User: The target is FAD assembly factor SdhE from Rhodobacterales: MIEAEDARLKRMSMRSWRRGTKEMDLILGPWSDAHLAGLSEERLALYDSLLNENDQDLLPWVLGQREPPAHLAALIAEIGAFARSRLAR

The starting antibody Fv, numbered sequentially along each chain, is: VH: EVQLVESGGGLVKPGGSLKLSCAASGFTFSSYWMSWVRQTPEKRLEWVAMIDNSGSSTYYPDSVKGRFTISRDNAKNTLYLQMSSLRSEDTAMYYCARNSILIYFDYWGQGTLVTVSA VL: DIQMTQSPASQSASLGESVTITCLASQTIEFFLAWYQQKPGKSPQLLIYAASSLADGVPSRFSGSGSGTKFSFKISSLQAEDFVSYYCQQSYDWPLTFGGGTKLEIK

Backbone model:
């Protein structure tokens, strides 16, 4: 792993865990821990753009209360499904 | 504002059946997992059923599994609980509850009383 | 099943005092612990989620702490409306389970 890529992943991990609400921390943080290192560059750039959105938009999108932007819709759905499926069963 | 309104409670004899309804408003019902939670006369809280947002997966504790069926009609914004083979220990206030994405009960209805008595 | 042992079952206190309520889990639940308040004749209301995060609109005199198996809920500067019942609940694993409740009474 090159030094610049490692620093990028660390910043994205921090941005995932350090949201404005604990609910968003617990939605994005665990997803990033499980997936961030394994993302292709295309999906990493997509997630980076998702992290730039504010929580007032992200939370309704993840909950399915509002339609997300088309380019984020599949990733938002993945994140929501992961959050809902965390129970060990 | 989120509103959950239960109905269908009443007096029923042991072995009987009853179907509860919960009318939801003020949020996108089809986006949330929903639960039924009951409170006994001794004030103990017990989760009794959960259903995913599409209705395809349901979950129950062993105490009611096989006797209770949770269902939903997303077109009508309504949650249901079909109870059968009722026992005296099923006597409780039954609450409709919305699950947060992290599986807490973030909104509750006012409840509907079910009394199972000979 | 994960058993939640809540203590005390009842607690007396005076206005302006602080109280602490404890929940013990029979196995680790990490931080997947919520606290609810229930006023007489009303349904429960979420106060705290994820062990320590206040739900929207909840006064800052309420706080929660802990992780793993031991959790604490504290009310600072008790107000008259706080003398009601409180419940913890774990959402770590099936089945979802509650503590037995604590009734807080004015001295």
């Amino acid at each position: 792993m090159i030094e610049a890529e490692d620093a990028r992943l660390k910043r994205m991990s921090m941005r995932s865990w350090r949201r404005g609400t604990k609910e968003m921390d617990l939605i994005l943080g665990p997803w990033s821990d499980a997936h961030l290192a394994g993302l292709s560059e295309e999906r990493l750039a997509l997630y980076d753009s998702l992290l730039n959105e504010n929580d007032q938009d992200l939370l309704p999108w993840v909950l399915g209360q509002r339609e997300p932007p088309a380019h984020l819709a599949a990733l938002i759905a993945e994140i929501g499904a992961f959050a809902r499926s965390r129970l060990a069963r | 504002e989120v509103q959950l309104v239960e109905s269908g409670g009443g007096l029923v004899k042991p072995g009987g059946s009853l179907k509860l309804s919960c009318a939801a408003s003020g949020f996108t019902f089809s986006s949330y997992w929903m639960s039924w939670v009951r409170q006994t006369p001794e004030k103990r809280l017990e989760w009794v059923a959960m259903i995913d947002n599409s209705g395809s997966s349901t979950y129950y504790p062993d105490s009611v599994k096989g006797r209770f069926t949770i269902s939903r009609d997303n077109a009508k914004n309504t949650l249901y609980l079909q109870m059968s083979s009722l026992r005296s220990e099923d006597t409780a206030m039954y609450y409709c509850a919305r699950n947060s994405i992290l599986i807490y009960f973030d909104y509750w209805g006012q409840g509907t009383l079910v009394t199972v008595s000979a | 099943d994960i058993q939640m042992t809540q203590s005390p079952a009842s607690q007396s206190a005076s206005l302006g005092e602080s109280v602490t309520i404890t929940c013990l889990a029979s196995q680790t639940i990490e931080f997947f612990l919520a606290w609810y308040q229930q006023k007489p004749g009303k349904s429960p209301q979420l106060l705290i989620y994820a062990a320590s995060s206040l739900a929207d609109g909840v006064p800052s005199r309420f706080s929660g702490s802990g992780s793993g198996t031991k959790f604490s809920f504290k009310i600072s500067s008790l107000q008259a409306e706080d003398f009601v019942s409180y419940y913890c609940q774990q959402s770590y694993d099936w089945p979802l389970t509650f503590g037995g409740g604590t009734k807080l009474e004015i001295k």

Every structure and binding outcome here is computed, not measured.

In CDR-L3, the VL S91 backbone hydrogen-bonds to SdhE R86, and VL W94 rests against SdhE L87. Is predicted binding gained or reduced with VL S91W and W94Y?

Advisor: Gained, so this variant becomes the running best. VL W91 keeps the backbone bond, VL Y94 still covers L87, and the VL Y92 backbone now also bonds to R86. The loop may cradle that arginine better, though neither mutation can be credited alone.

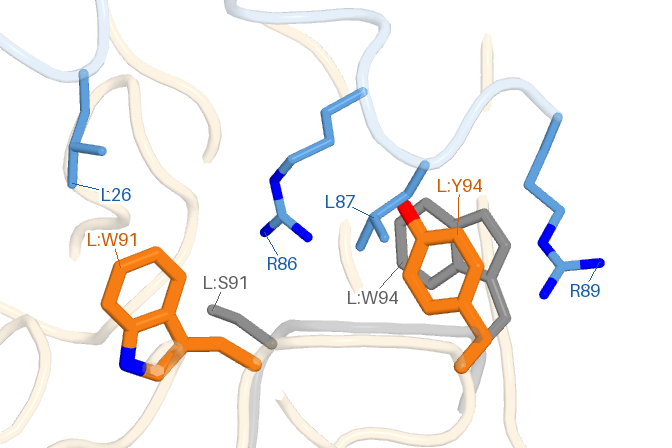
VL S91W and W94Y near SdhE R86 and L87, with old side chains gray, new ones orange and target residues blue. In every panel, a dashed line is a polar contact in that particular model; a bond that most other predictions lack is treated as absent in the text.

User: VH L102 in CDR-H3 packs against SdhE E23 and L26. Does VH L102V with VL Y94S, beside SdhE L87, leave the target bound more firmly in the model?

Advisor: No, far less firmly, and no reliable pose emerges. Both side chains shrink, probably leaving the target's leucines poorly covered.

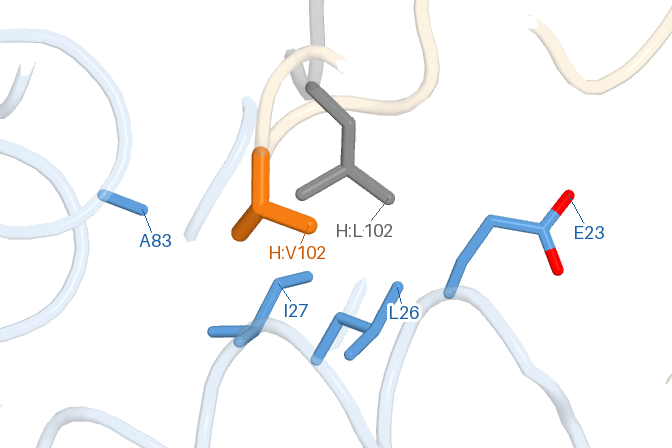
VH L102V with SdhE E23, L26 and I27.

User: VH S31 in CDR-H1 hydrogen-bonds to the backbone of SdhE L63 and G64, and through its own backbone to R84. VL L96 grazes SdhE L87. Say whether VH S31N with VL L96G hurts or helps predicted binding.

Advisor: It hurts badly, leaving the placement uncertain. Asparagine may not fit where the small serine does, or glycine may loosen CDR-L3.

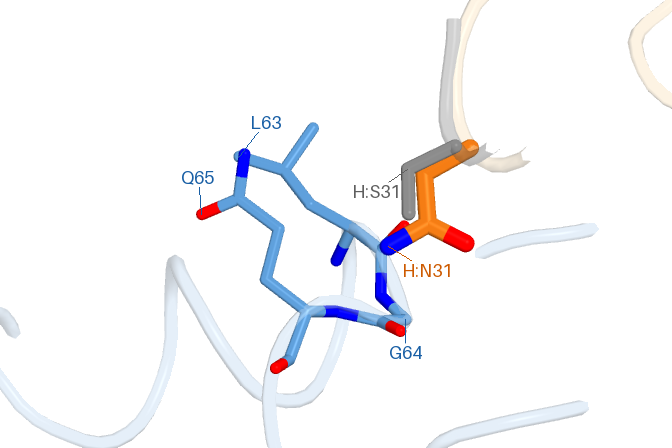
VH S31N overlaid on the earlier pose, near SdhE L63, G64 and Q65.

User: VH I101 in CDR-H3 nestles among SdhE I27, L63, A83 and R84, while VL S53 in CDR-L2 skims K22. Is modelled binding gained or reduced with VH I101G and VL S53N?

Advisor: Greatly reduced, with no dependable complex. Glycine would leave a largely hydrophobic pocket empty, which seems a likelier cause than the peripheral VL mutation.

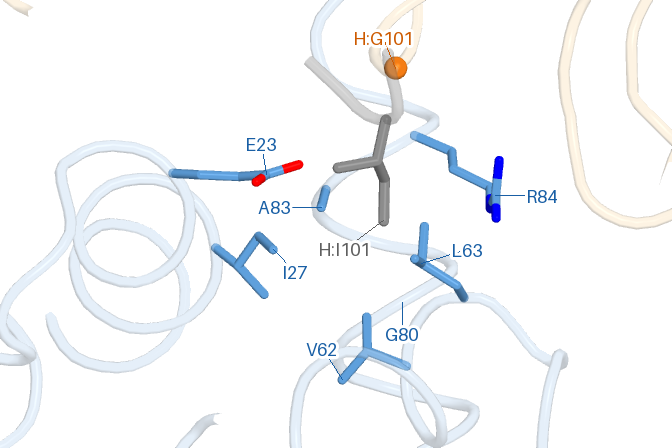
VH I101G overlaid on the earlier pose, among SdhE I27, L63, A83 and R84.

User: Is the target predicted to be held more firmly with VH L102D and VL Y94A, replacing the residues on SdhE E23, L26 and L87?

Advisor: No, much less firmly, and the pose is unresolved. Aspartate would put a negative charge beside E23 and the nonpolar L26, while alanine offers L87 little surface.

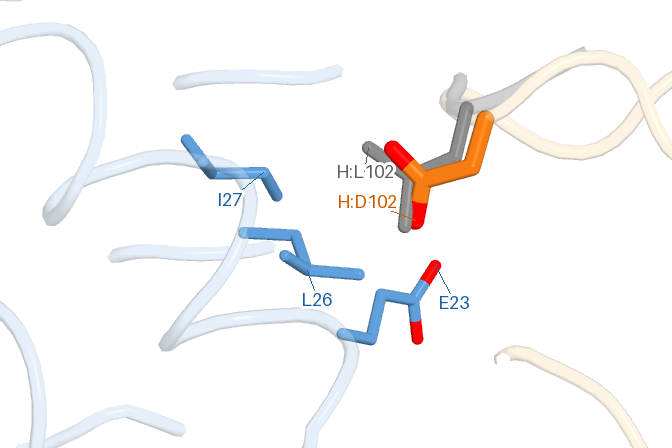
VH L102D overlaid on the earlier pose, near SdhE E23, L26 and I27.

User: VH W33 in CDR-H1 lies against SdhE R84. Does VH W33F hurt or help predicted binding when paired with VH L102N, at the E23 and L26 contact?

Advisor: The pair hurts severely, and the model finds no convincing arrangement. Asparagine is about leucine's size but polar, so it may suit L26 poorly. The phenylalanine's own effect can't be separated here.

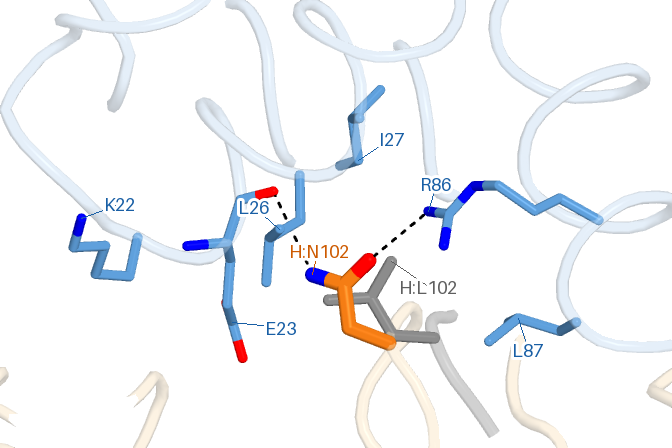
VH L102N with SdhE E23, L26 and I27.

User: VL Y92 bonds to SdhE R86 through its backbone. Is computed binding gained or reduced with VL Y92K plus VH I101N, in the pocket by I27 and L63?

Advisor: Sharply reduced, with no trustworthy pose. Burying an amide among hydrophobic residues is probably costly, and lysine would bring positive charge near R86.

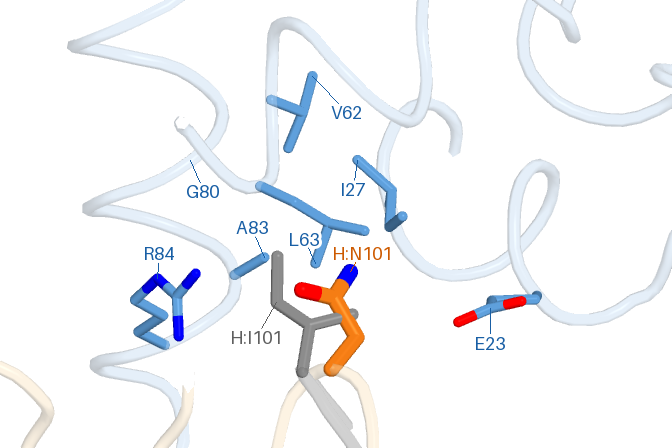
VH I101N overlaid on the earlier pose, among SdhE I27, L63 and R84.

User: VH I103 in CDR-H3 contacts SdhE L87. I'm curious whether VH I103L, with VH I101V in the pocket, gives a firmer predicted hold than the running best.

Advisor: No, a far weaker one, without a settled pose. Both mutations preserve hydrophobicity, so shape may matter too: valine is a carbon shorter, and leucine branches at a different point.

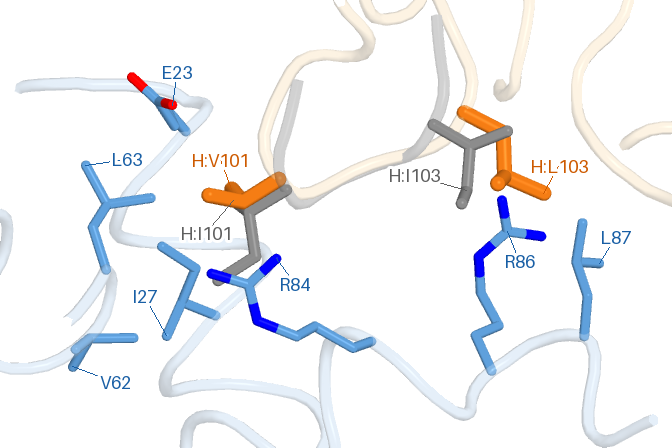
VH I101V and I103L overlaid on the earlier pose, near SdhE I27, L63 and L87.

User: VH Y32 hydrogen-bonds to SdhE Q65, and VL S53 sits just within reach of K22. Say whether VH Y32R with VL S53R hurts or helps modelled binding.

Advisor: It hurts greatly, and no clear binding mode remains. The tyrosine's bond to Q65 may be hard to replace, and arginine at VL 53 could repel K22.

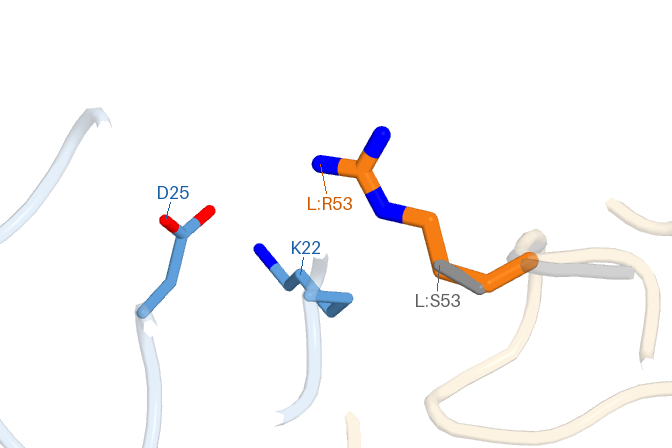
VL S53R overlaid on the earlier pose, near SdhE K22 and D25.

User: VH Y59 in CDR-H2 has no lasting target contact, and VL L96 only brushes SdhE L87. Is predicted binding gained or reduced with VH Y59F and VL L96D?

Advisor: Heavily reduced, with no credible placement. Direct contacts don't explain this. Position 96 usually lies where VL meets VH, so a charge there might disturb the loops' support.

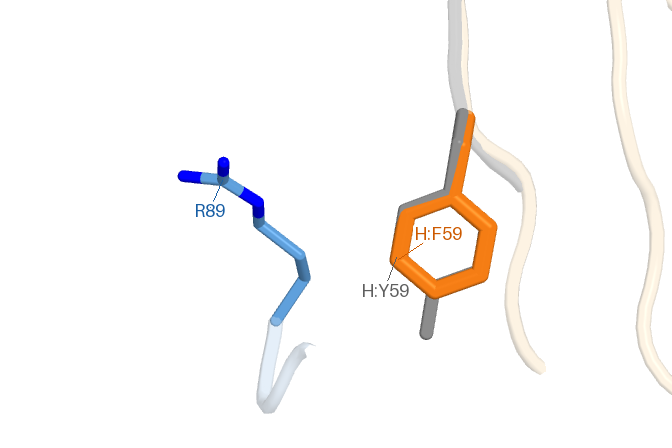
VH Y59F overlaid on the earlier pose, near SdhE R89.

User: Does combining VH W33F, against SdhE R84, with VH I101G, in the neighbouring pocket, bind the target more firmly in the prediction?

Advisor: No, far less firmly, and the pose is again undefined. Both variants carrying VH I101G fare this way, which points toward the emptied pocket without proving it.

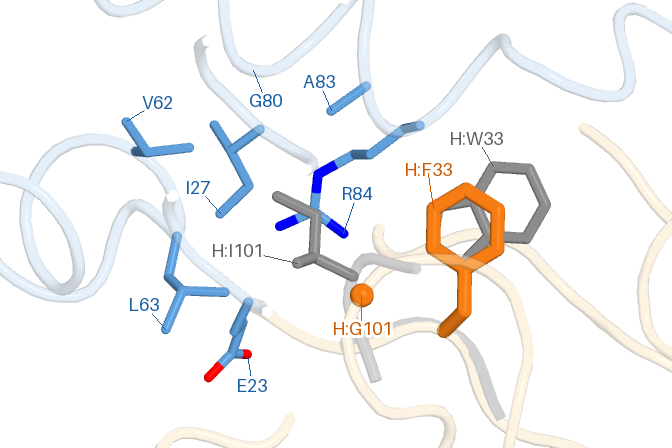
VH I101G and W33F overlaid on the earlier pose, near SdhE I27, L63 and R84.

User: VL F31 in CDR-L1 leans on SdhE L26. Say whether VL F31I, together with VH W33F at the R84 contact, hurts or helps predicted binding.

Advisor: It helps, and both mutations enter the running best. VH F33 still lies against R84, and VL I31 now meets K22, plausibly along the lysine's hydrocarbon stem. A smaller ring evidently suffices at VH 33, suggesting that the earlier W33F variants suffer mainly from their CDR-H3 mutations.

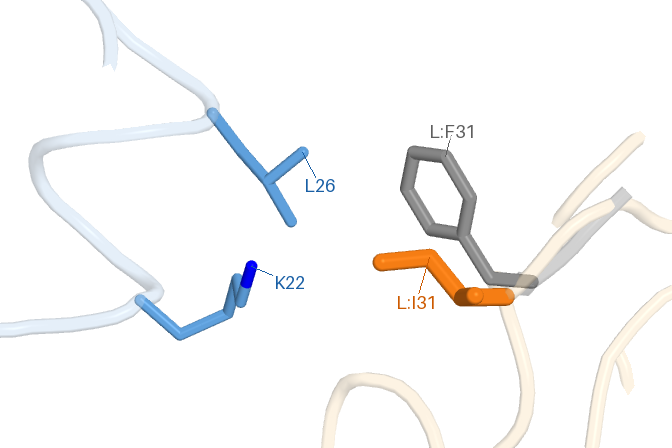
VL F31I with SdhE K22 and L26.

User: VH Y32 bonds to SdhE Q65, while VH L102 touches E23 and L26 and makes a backbone hydrogen bond to R86. Is computed binding gained or reduced with VH Y32W and L102I?

Advisor: Reduced by a wide margin. VH W32 rests on L63 without the Q65 bond, and VH I102 keeps its packing but loses the R86 bond. Hydrophobic contact apparently can't make up for those polar links.

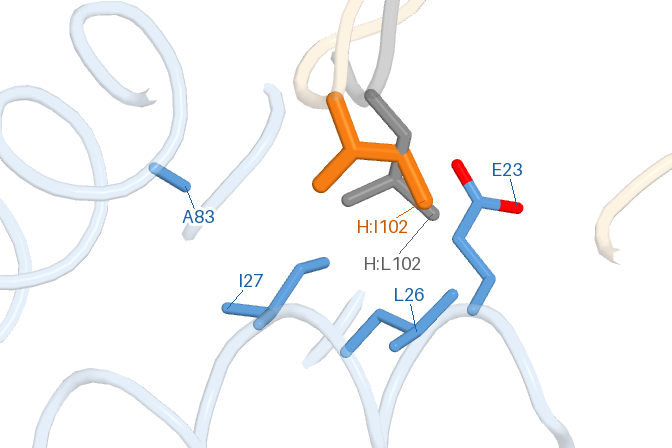
VH L102I with SdhE E23, L26 and I27.

User: VL F32 in CDR-L1 packs against SdhE R86, and VL Y94 against L87. Do VL F32Y and Y94L leave the target bound more firmly in the model?

Advisor: Yes, more firmly, making this the running best. VL Y32 reaches L26 as well as R86, and VL L94 keeps the L87 contact. The tyrosine's wider reach may help, and position 94 seems to need hydrophobic bulk more than a ring, though the two effects aren't isolated.

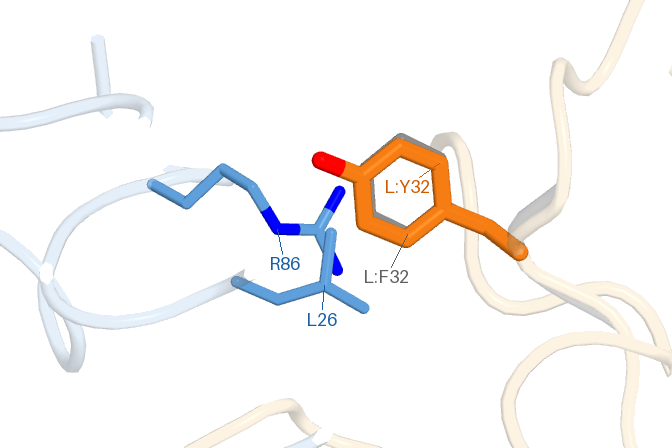
VL F32Y with SdhE L26 and R86.

User: VH Y59 now lightly touches SdhE A88, and VH Y32 still bonds to Q65. Does VH Y32W with Y59F hurt or help predicted binding?

Advisor: It hurts a great deal, and the pose shifts. VH W32 only grazes E23, VH F59 and F33 meet L87, and VL W91 meets L26. VH S31 loses its L63 bond, VH F33 its R84 contact and VH L102 its R86 bond. Every variant replacing VH Y32 fares poorly, suggesting that its Q65 bond helps set the orientation.

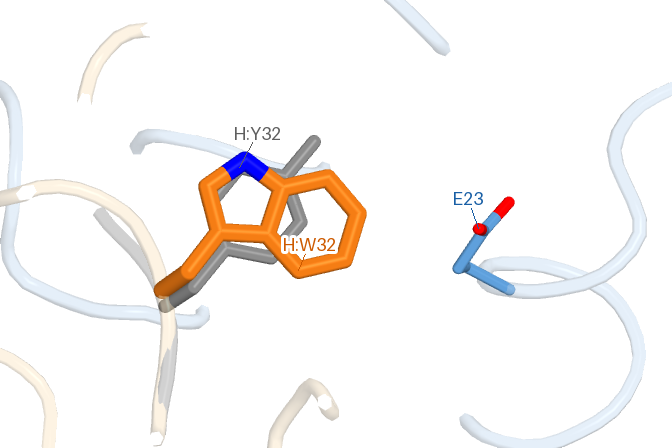
VH Y32W near SdhE E23, with the old binder overlaid on the new pose.

User: VH I101 fills the pocket by SdhE I27 and L63, and the VL Y92 backbone bonds to R86. Is modelled binding gained or reduced with VH I101M and VL Y92F?

Advisor: Strongly reduced, with no reliable docking. Phenylalanine could in principle keep a backbone bond, so suspicion falls on methionine, whose long, flexible chain may fit less snugly than isoleucine.

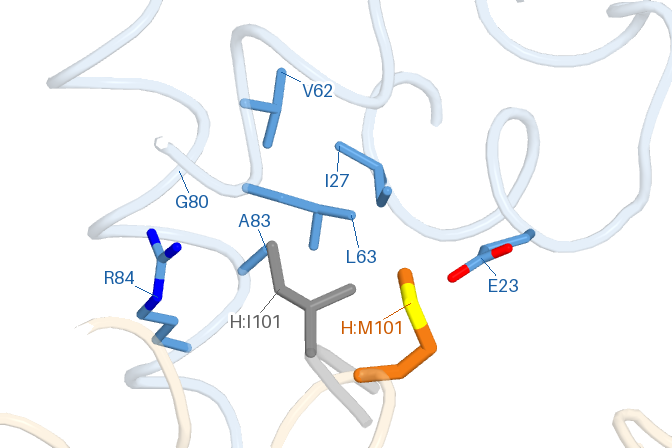
VH I101M overlaid on the earlier pose, among SdhE I27, L63, A83 and R84.

User: VH N53 in CDR-H2 just reaches SdhE R84, and the framework residue VL Y49 lies across K22 and E23. I'm curious whether VH N53D with VL Y49T gives firmer predicted binding than the running best.

Advisor: No, it is weaker. VH D53 forms a salt bridge with R84, and new packing joins VH L102 to I27, VL S53 to K22 and VL W91 to L26. But VL T49 makes no steady contact, and losing the tyrosine's broad surface probably outweighs those additions.

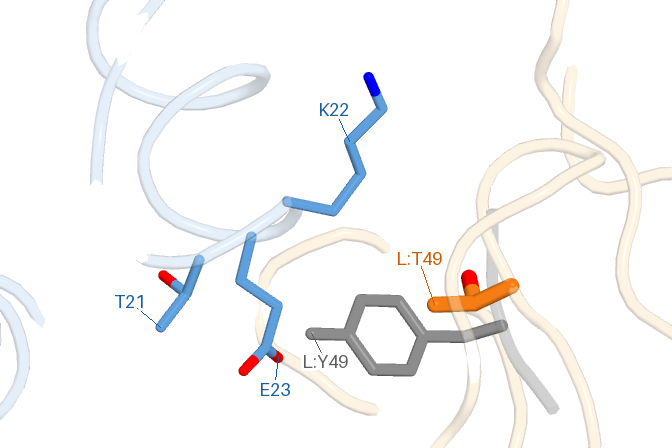
VL Y49T with SdhE T21, K22 and E23.

User: VH L102 touches SdhE E23 and L26 and bonds to R86, while VH Y104 in CDR-H3 skims E23. Say whether VH L102T with Y104Q hurts or helps computed binding.

Advisor: It hurts markedly, leaving no well-defined complex. Threonine is shorter and more polar than leucine and probably covers L26 poorly, though the lost ring at VH 104 may contribute.

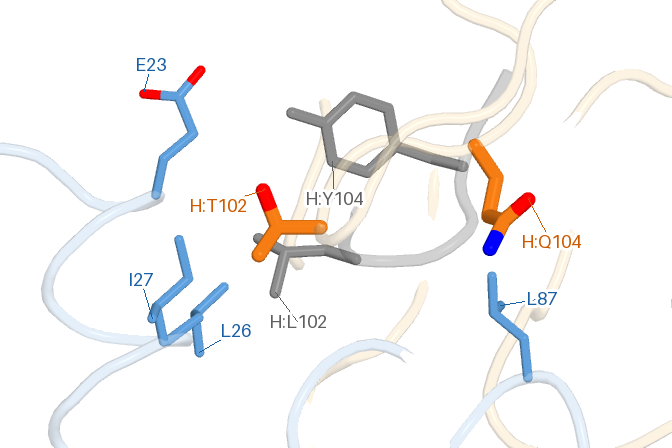
VH L102T and Y104Q near SdhE E23, L26, I27 and L87.

User: Which design is best overall, and what does this target want?

Advisor: The best carries VH W33F and VL F31I, F32Y, S91W and W94L, and is predicted to bind far better than the start: VH: EVQLVESGGGLVKPGGSLKLSCAASGFTFSSYFMSWVRQTPEKRLEWVAMIDNSGSSTYYPDSVKGRFTISRDNAKNTLYLQMSSLRSEDTAMYYCARNSILIYFDYWGQGTLVTVSA VL: DIQMTQSPASQSASLGESVTITCLASQTIEIYLAWYQQKPGKSPQLLIYAASSLADGVPSRFSGSGSGTKFSFKISSLQAEDFVSYYCQQWYDLPLTFGGGTKLEIK

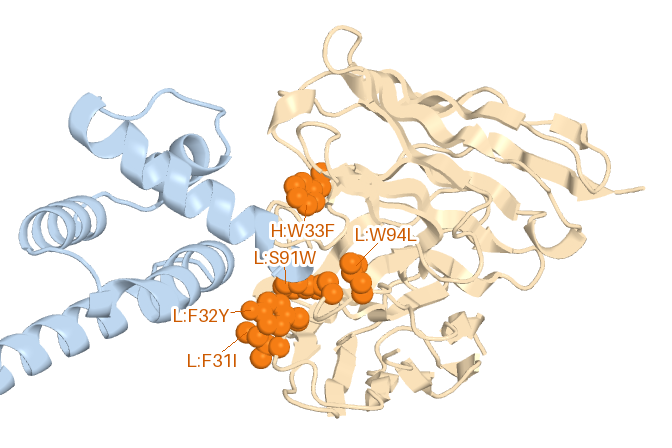
The whole final complex, with SdhE pale blue, the binder pale orange and side chains that differ from the start as orange spheres.

The predictions favor a precisely shaped hydrophobic CDR-H3: VH I101 among SdhE I27, L63, A83 and R84, VH L102 on E23 and L26, and VH I103 on L87. They favor backbone hydrogen bonds to SdhE R86 from VH L102, VL W91 and VL Y92, with the VL Y32 ring alongside.

Around that core, they favor VH S31 and Y32 for hydrogen bonds to SdhE L63 and Q65, an aromatic at VH 33 against R84, and VL Y49 across K22 and E23. Aliphatic side chains suit VL 31, which rests on L26 in the final model, and VL 94, on L87.

Because every mutation comes paired, individual effects remain inferences. Still, the predictions argue against shrinking, reshaping or adding polarity at VH 101 and 102, replacing VH Y32, putting glycine or a charge at VL 96, and trading the VL Y49 ring for a salt bridge elsewhere.